Q: The target is a PadR-family transcriptional regulator from Nocardia. How does this 74-residue minibinder sit on it?

Target: MRITPTVASVLREFLEDPSRSRYGFELMKCCEIPSGSLYPILARLERAAWIIGQSESIDPVKEGRPPRKHYRLTETGTVAARAALANFSAHLDKLSARLRLPVTD

Starting design: GGGGEEEDEEEEEELELQIEYIEFDLLEPRYQLAKYLAARASGPKSMEQIAFLRRVIAELQTALDRAKAKLAAL

The predicted pose of the binder on its target:
Amino acid sequence: MRITPTVASVLREFLEDPSRSRYGFELMKCCEIPSGSLYPILARLERAAWIIGQSESIDPVKEGRPPRKHYRLTETGTVAARAALANFSAHLDKLSARLRLPVTD
Amino acid sequence: GGGGEEEDEEEEEELELQIEYIEFDLLEPRYQLAKYLAARASGPKSMEQIAFLRRVIAELQTALDRAKAKLAAL
């Protein structure tokens, strides 16, 4: 799984509460990303089995609306996401240290 | 070299998941928009909500069309 800053933002949101399901609109709003960026990320995470997407269990006739889809981390995904973010953060720390060195010539 | 068919299958599966998720997430805003239109809602707050829902639907539809076009090109 390649971790970009956008993927890291989505993983951080899931890890805020790994047991809580998220809706697509919620993720777009919290991560400040458009649908064209979000859905490729969700597809990769689902294919890797880091998240699962599920429909609401409602009766659309009784509720008077369609069911919504929500996403949550799997147990495997929670462990993997924490490891991936730790590695991503360590990589950023190395880059930041190199960029802080002055160019004196 | 030699991994093109396997990479295409992975991209195909990811695109199919994207399409499924977007199609499902279009259901709620389309439903809400239909409700406003059926009620012939015309107040300023209703018109603002209608415009918002149309923008959301347009964004999702654009993402859907792009994913479908990519899938068709595989």
């Amino acid at each position: 799984m390649r971790i970009t800053p956008t993927v890291a933002s989505v993983l951080r949101e899931f890890l805020e509460d790994p047991s809580r399901s998220r809706y697509g609109f919620e993720l777009m709003k919290c991560c400040e990303i458009p649908s064209g960026s979000l859905y490729p990320i969700l597809a990769r995470l689902e294919r890797a089995a880091w998240i699962i997407g599920q429909s609401e269990s409602i009766d659309p006739v009784k509720e008077g609306r369609p069911p919504r889809k929500h996403y949550r981390l799997t147990e495997t995904g929670t462990v993997a996401a924490r490891a991936a973010l730790a590695n991503f953060s360590a990589h950023l720390d190395k880059l930041s240290a190199r960029l802080r060195l002055p160019v004196t010539d | 070299g030699g991994g093109g068919e396997e990479e295409d299958e992975e991209e195909e599966e990811e695109l199919e998941l994207q399409i499924e998720y977007i199609e499902f997430d279009l259901l709620e805003p389309r439903y809400q928009l239909a409700k406003y239109l059926a009620a012939r809602a015309s107040g300023p707050k209703s018109m603002e909500q209608i415009a918002f829902l149309r923008r959301v639907i347009a964004e999702l539809q654009t993402a859907l069309d792009r994913a479908k076009a990519k899938l068709a090109a595989l």

A: The structures and binding effects here all come from computation, not experiment. The binder's first helix runs from the target's Arg44 and Arg47, past Tyr39 and Lys69, to the loop spanning Gly64 to Arg68. Its second helix touches the target's Phe25, Ser35 and Tyr39. This design is the parent sequence until a variant beats it.

Q: Is binding worse or better with Q18W/E20W?

A: Worse, by prediction. The binder's Gln18 rests against the target's Tyr39 and Pro40, and its Glu20 pairs with Lys69. The variant has no reliable pose, so added bulk and lost charge are both only suspects.

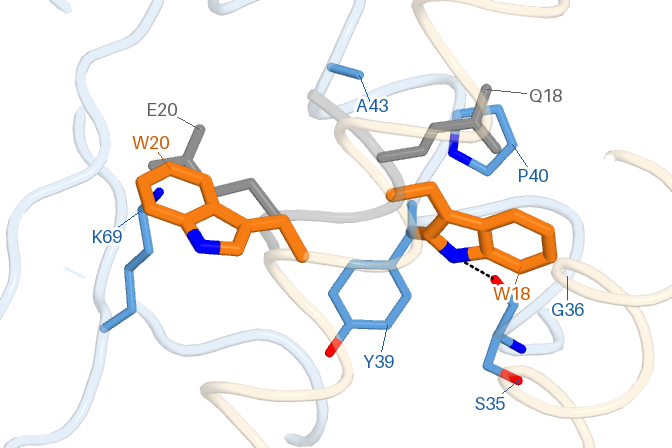
Q18W/E20W near the target's Tyr39, Pro40 and Lys69, with old side chains gray, new ones orange and target residues blue. In every panel, a dashed line is a polar contact in that particular model; some don't hold up in repeat predictions, and the text doesn't count them.

Q: Does D25Y/E28D strengthen the hold on the target?

A: No, predicted binding weakens. The binder's Asp25 hydrogen-bonds to the target's Tyr39 and Tyr71, while Glu28 lies against Arg68. Enlarging one and shortening the other leaves the placement uncertain.

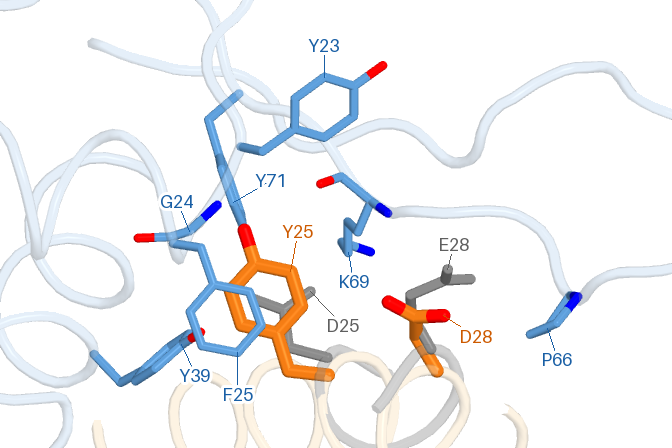
D25Y/E28D laid onto the earlier pose, near the target's Phe25, Tyr39 and Tyr71.

Q: How does A63D alter recognition?

A: Modelled recognition improves. On the second helix, Ala63 only grazes the target's Ser35 and Gly36. Aspartate hydrogen-bonds to Ser35 and the Gly36 backbone, probably satisfying donors that a methyl group cannot. The binder's Glu28 also gains a salt bridge to Arg68. This becomes the parent sequence.

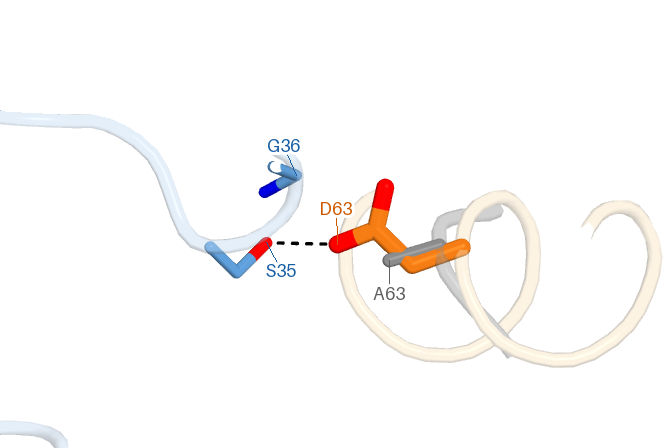
A63D beside the target's Ser35 and Gly36.

Q: Would Q18K leave binding unaffected?

A: No, predicted binding drops sharply, and no dependable pose remains. The spot against the target's Tyr39 and Pro40 may suit neutral glutamine better than a long, charged side chain.

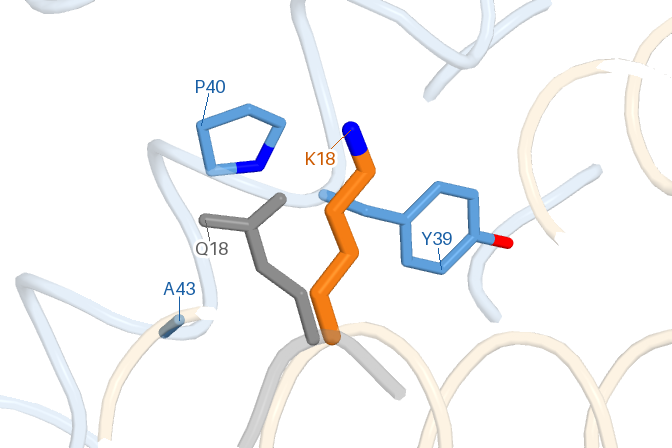
Q18K beside the target's Tyr39, Pro40 and Ala43.

Q: I only have budget for variants that improve binding. Does E28R/D63N qualify?

A: It doesn't; expected binding goes down. The binder's new Arg28 trades a salt bridge for likely repulsion from the target's Arg65 and Arg68. Asn63 keeps the bond to Ser35 but loses the one to Gly36, and Glu59 gains a bond to Ser35. Either replacement could be responsible.

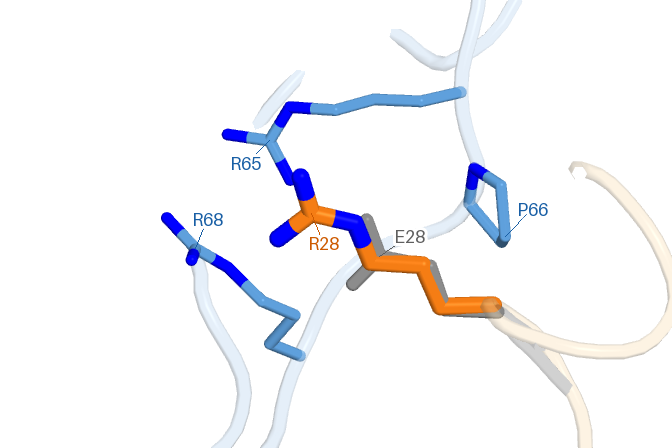
E28R near the target's Arg65, Pro66 and Arg68.

Q: Evaluate E14A/E28L: better binder, worse binder, or equivalent?

A: A much worse binder, as computed, with no trustworthy pose. The binder's Glu14 lies against the target's Arg44 and Arg47, and Glu28 against Arg68, so removing both acids plausibly spoils the charge match.

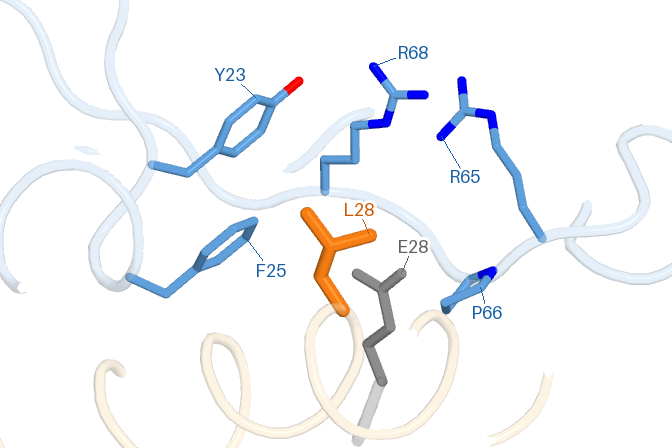
E28L near the target's Arg65, Pro66 and Arg68.

Q: Is binding worse or better with E20K/L60V?

A: The prediction is worse. Lys20 puts a positive charge beside the target's Lys69, where glutamate forms a salt bridge. Val60 still reaches the target's Phe25 but, unlike leucine, misses Tyr39. The binder's Tyr21 also loses touch with Ala43. Repulsion and thinner packing may both contribute.

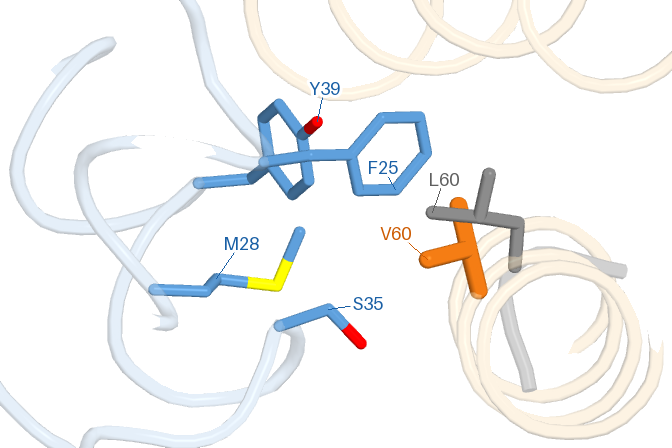
L60V near the target's Phe25 and Tyr39.

Q: Does E14D/E59S strengthen the hold?

A: No, computed binding weakens. The shorter Asp14 forms a salt bridge with the target's Arg47 but loses Arg44. Ser59 hydrogen-bonds to the target's Ser35, which Glu59 only brushes. Lost reach may outweigh the new bonds, though the contacts don't settle it.

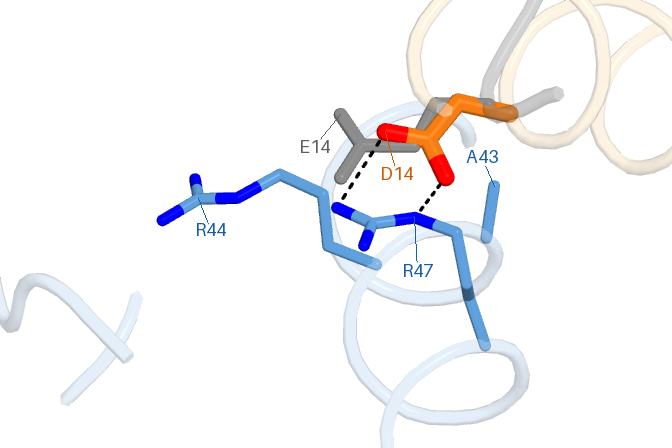
E14D beside the target's Arg44 and Arg47.

Q: How does E28V alter recognition?

A: Predicted recognition worsens greatly, and the pose becomes unreliable. Short, branched valine probably cannot reproduce glutamate's fit against the target's Arg68, and it favors a helix less.

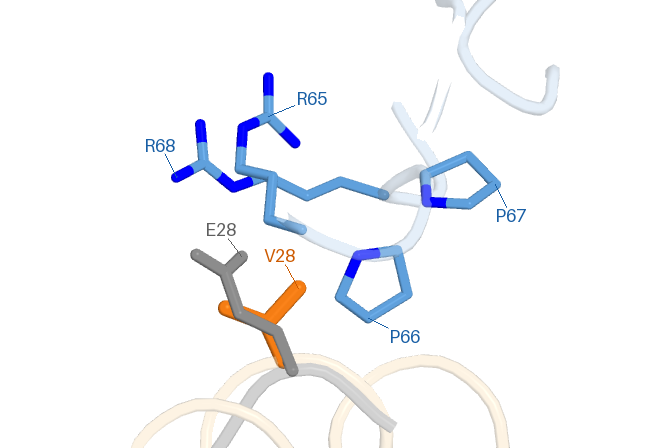
E28V laid onto the earlier pose, beside the target's Arg65 to Arg68.

Q: Would Q18L/E59L leave binding unaffected?

A: No, modelled binding falls steeply, leaving no credible pose. The binder's Glu59 hardly contacts the target, so suspicion falls on losing Gln18 against Tyr39 and Pro40, though this pair cannot prove it.

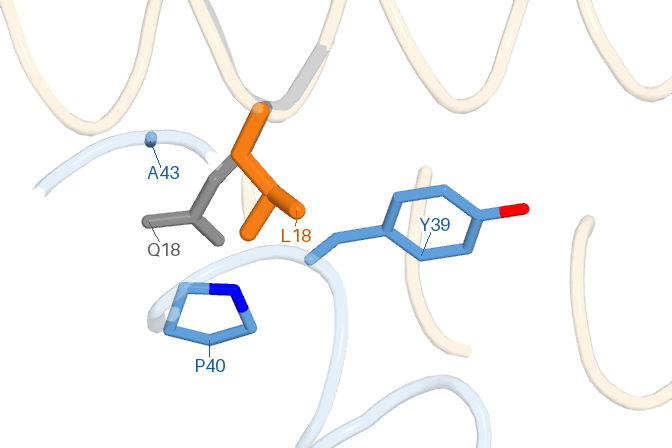
Q18L laid onto the earlier pose, near the target's Tyr39, Pro40 and Ala43.

Q: Does Y21N/A38R earn a place in my budget?

A: It does; predicted binding rises substantially. The binder's Tyr21 lies among the target's Tyr39, Leu42, Ala43, Lys69 and Tyr71, and hydrogen-bonds to Glu46. Asparagine gives up Leu42 and Ala43, keeps the Glu46 bond and adds bonds to Lys69 and Tyr71. A small amide that both donates and accepts seems suited to this polar cluster. Binder position 38 makes no lasting target contact either way, but an indirect contribution is possible. Both replacements join the parent sequence.

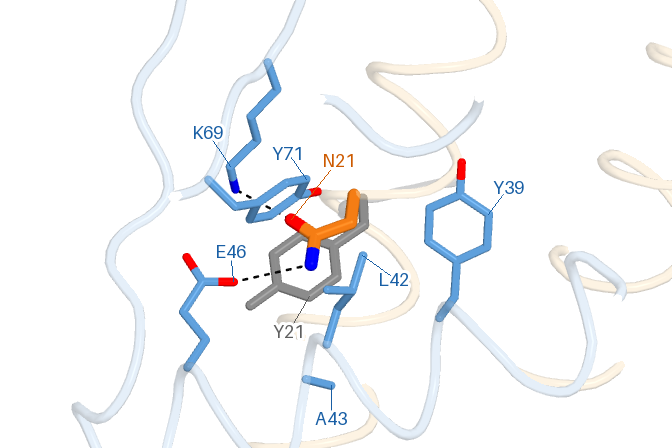
Y21N among the target's Tyr39, Glu46, Lys69 and Tyr71.

Q: Evaluate Y31H/G43S: better, worse, or equivalent?

A: About equivalent in the predictions. Like tyrosine, the binder's His31 lies against the target's Arg65 and Pro66 and bonds to the Gly64 backbone, so a smaller ring appears sufficient. Binder position 43, in a loop, has no persistent target contact. The binder's Glu28 goes from a salt bridge with Arg68 to simple packing. The parent sequence stays.

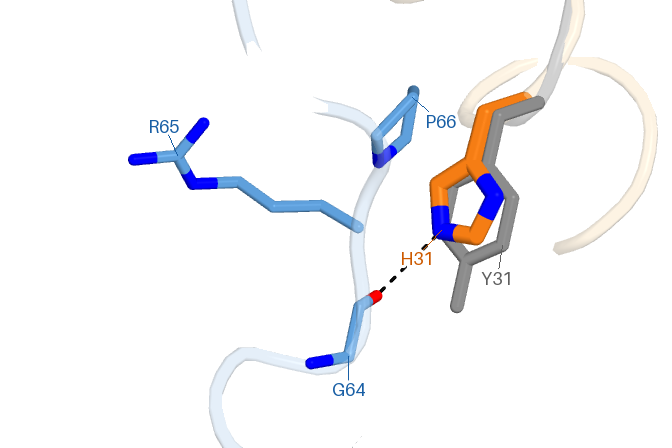
Y31H beside the target's Gly64, Arg65 and Pro66.

Q: Is binding worse or better with D25R/Y31D?

A: Far worse, by prediction, with no convincing pose. The replacements remove the binder's Asp25, which bonds to the target's Tyr39, and its ring against Arg65 and Pro66. Either loss could matter.

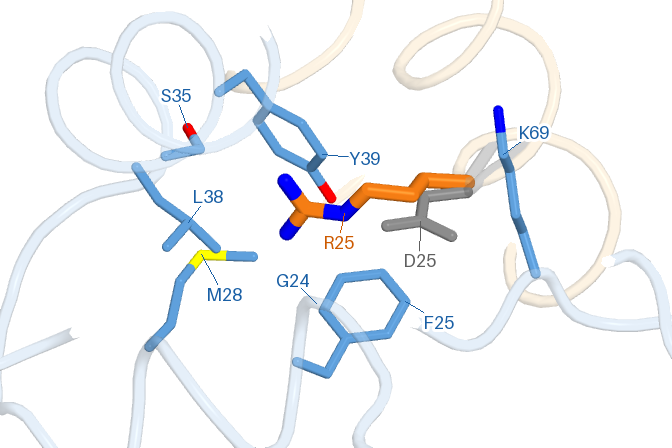
D25R laid onto the earlier pose, near the target's Phe25, Tyr39 and Lys69.

Q: Does Y31H/V56Y strengthen the hold?

A: Yes, predicted binding strengthens. The binder's Val56 touches only the target's Phe25, whereas tyrosine also reaches Met28. The binder's Phe52 now meets Phe25 too, as Asp25 and Pro29 leave it. His31 keeps Arg65 and Pro66 but loses Gly64, and Glu28 again trades its salt bridge for packing. Since Y31H with G43S changes little, fuller coverage of this hydrophobic patch is the likelier cause. Both replacements are carried forward.

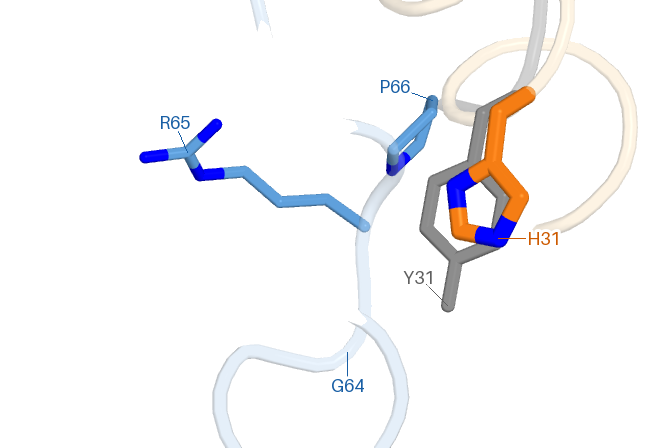
Y31H against the target's Gly64, Arg65 and Pro66.

Q: How does E10R alter recognition?

A: Computed recognition is essentially unchanged, so the parent sequence stays. The binder's Arg10 still touches the target's Arg47, but like charges replace a salt bridge. Perhaps the binder's neighboring Glu13 and Glu14 compensate.

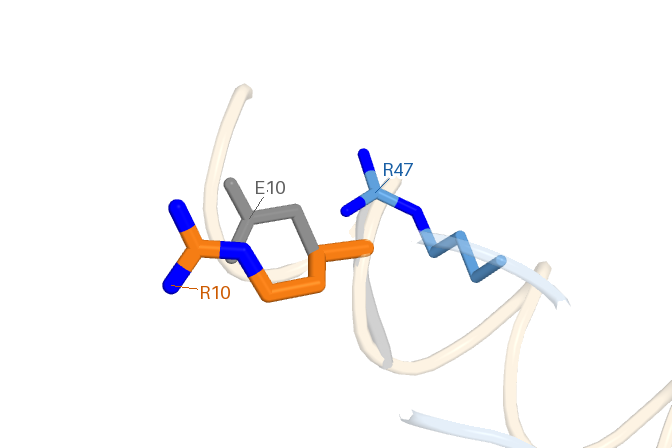
E10R beside the target's Arg47.

Q: Would E13W/E59D leave binding unaffected?

A: No, expected binding drops greatly. The binder's Glu13 pairs with the target's Arg47, whereas Trp13 lies against Pro40, Ile41 and Arg44 in a different pose. Asp59 loses even the faint contact with Ser35. The new packing apparently cannot make up for the old arrangement.

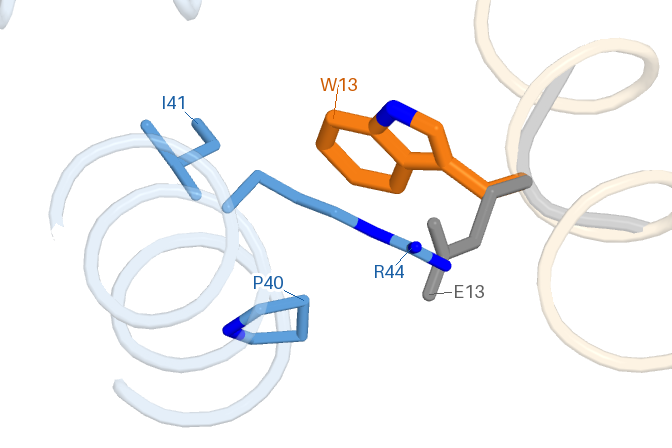
E13W near the target's Pro40, Ile41 and Arg44, with the old binder laid onto the new pose.

Q: Does F24I/D63H qualify for my budget?

A: It doesn't; predicted binding goes far down. The binder's Phe24 spans the target's Ser55, Pro67, Arg68 and Lys69, while isoleucine reaches only Lys69. His63 touches Gly36 and Pro40 but loses aspartate's hydrogen bonds. Both losses probably count.

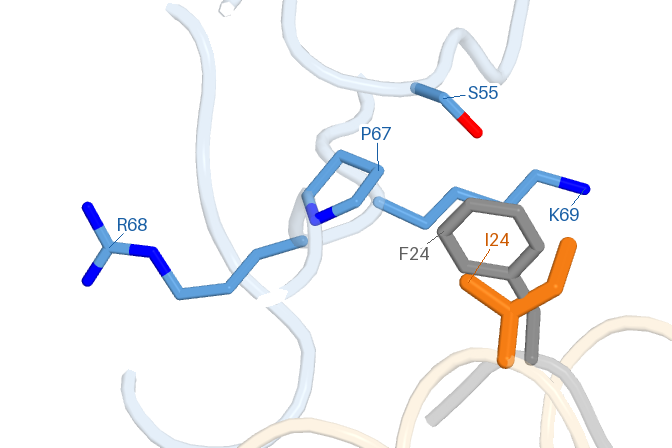
F24I near the target's Ser55, Pro67, Arg68 and Lys69.

Q: Which design comes out best?

A: The one carrying Y21N/Y31H/A38R/V56Y/A63D, which has a confidently modelled interface and is predicted to bind far better than the start.

Final design: GGGGEEEDEEEEEELELQIENIEFDLLEPRHQLAKYLRARASGPKSMEQIAFLRRYIAELQTDLDRAKAKLAAL

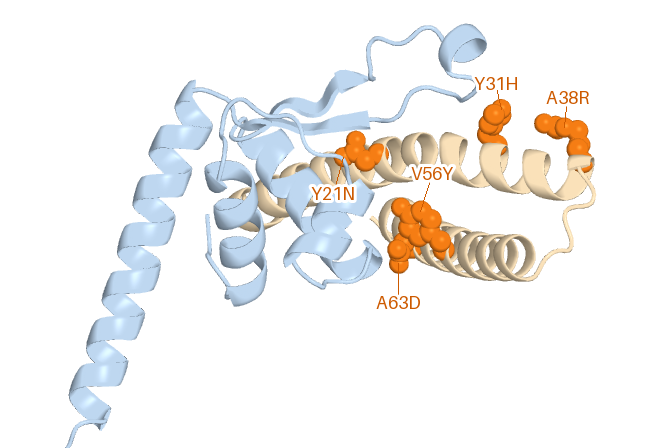
The final complex, with the target pale blue, the binder pale orange and side chains that differ from the start as orange spheres.

Q: What does this target want from a binder?

A: The predictions favor glutamine at binder position 18 against the target's Tyr39 and Pro40, a small amide at 21 for Glu46 and Lys69, and aspartate at 63 for Ser35 and Gly36. They favor glutamate at 28 beside Arg68, although its salt bridge appears dispensable. Rings suit 24 and 31 along the target's loop, and 56 over Phe25 and Met28. Acids at 13, 14, 20 and 25 and leucine at 60 look worth keeping, though, as for 21, 24, 31 and 56, the evidence comes from paired replacements.

Avoid lysine at 18 and valine at 28, and be wary of shortening side chains that span several target residues. Positive charges facing the target's Arg68 or Lys69 also look unfavorable, whereas position 10 tolerates one beside Arg47.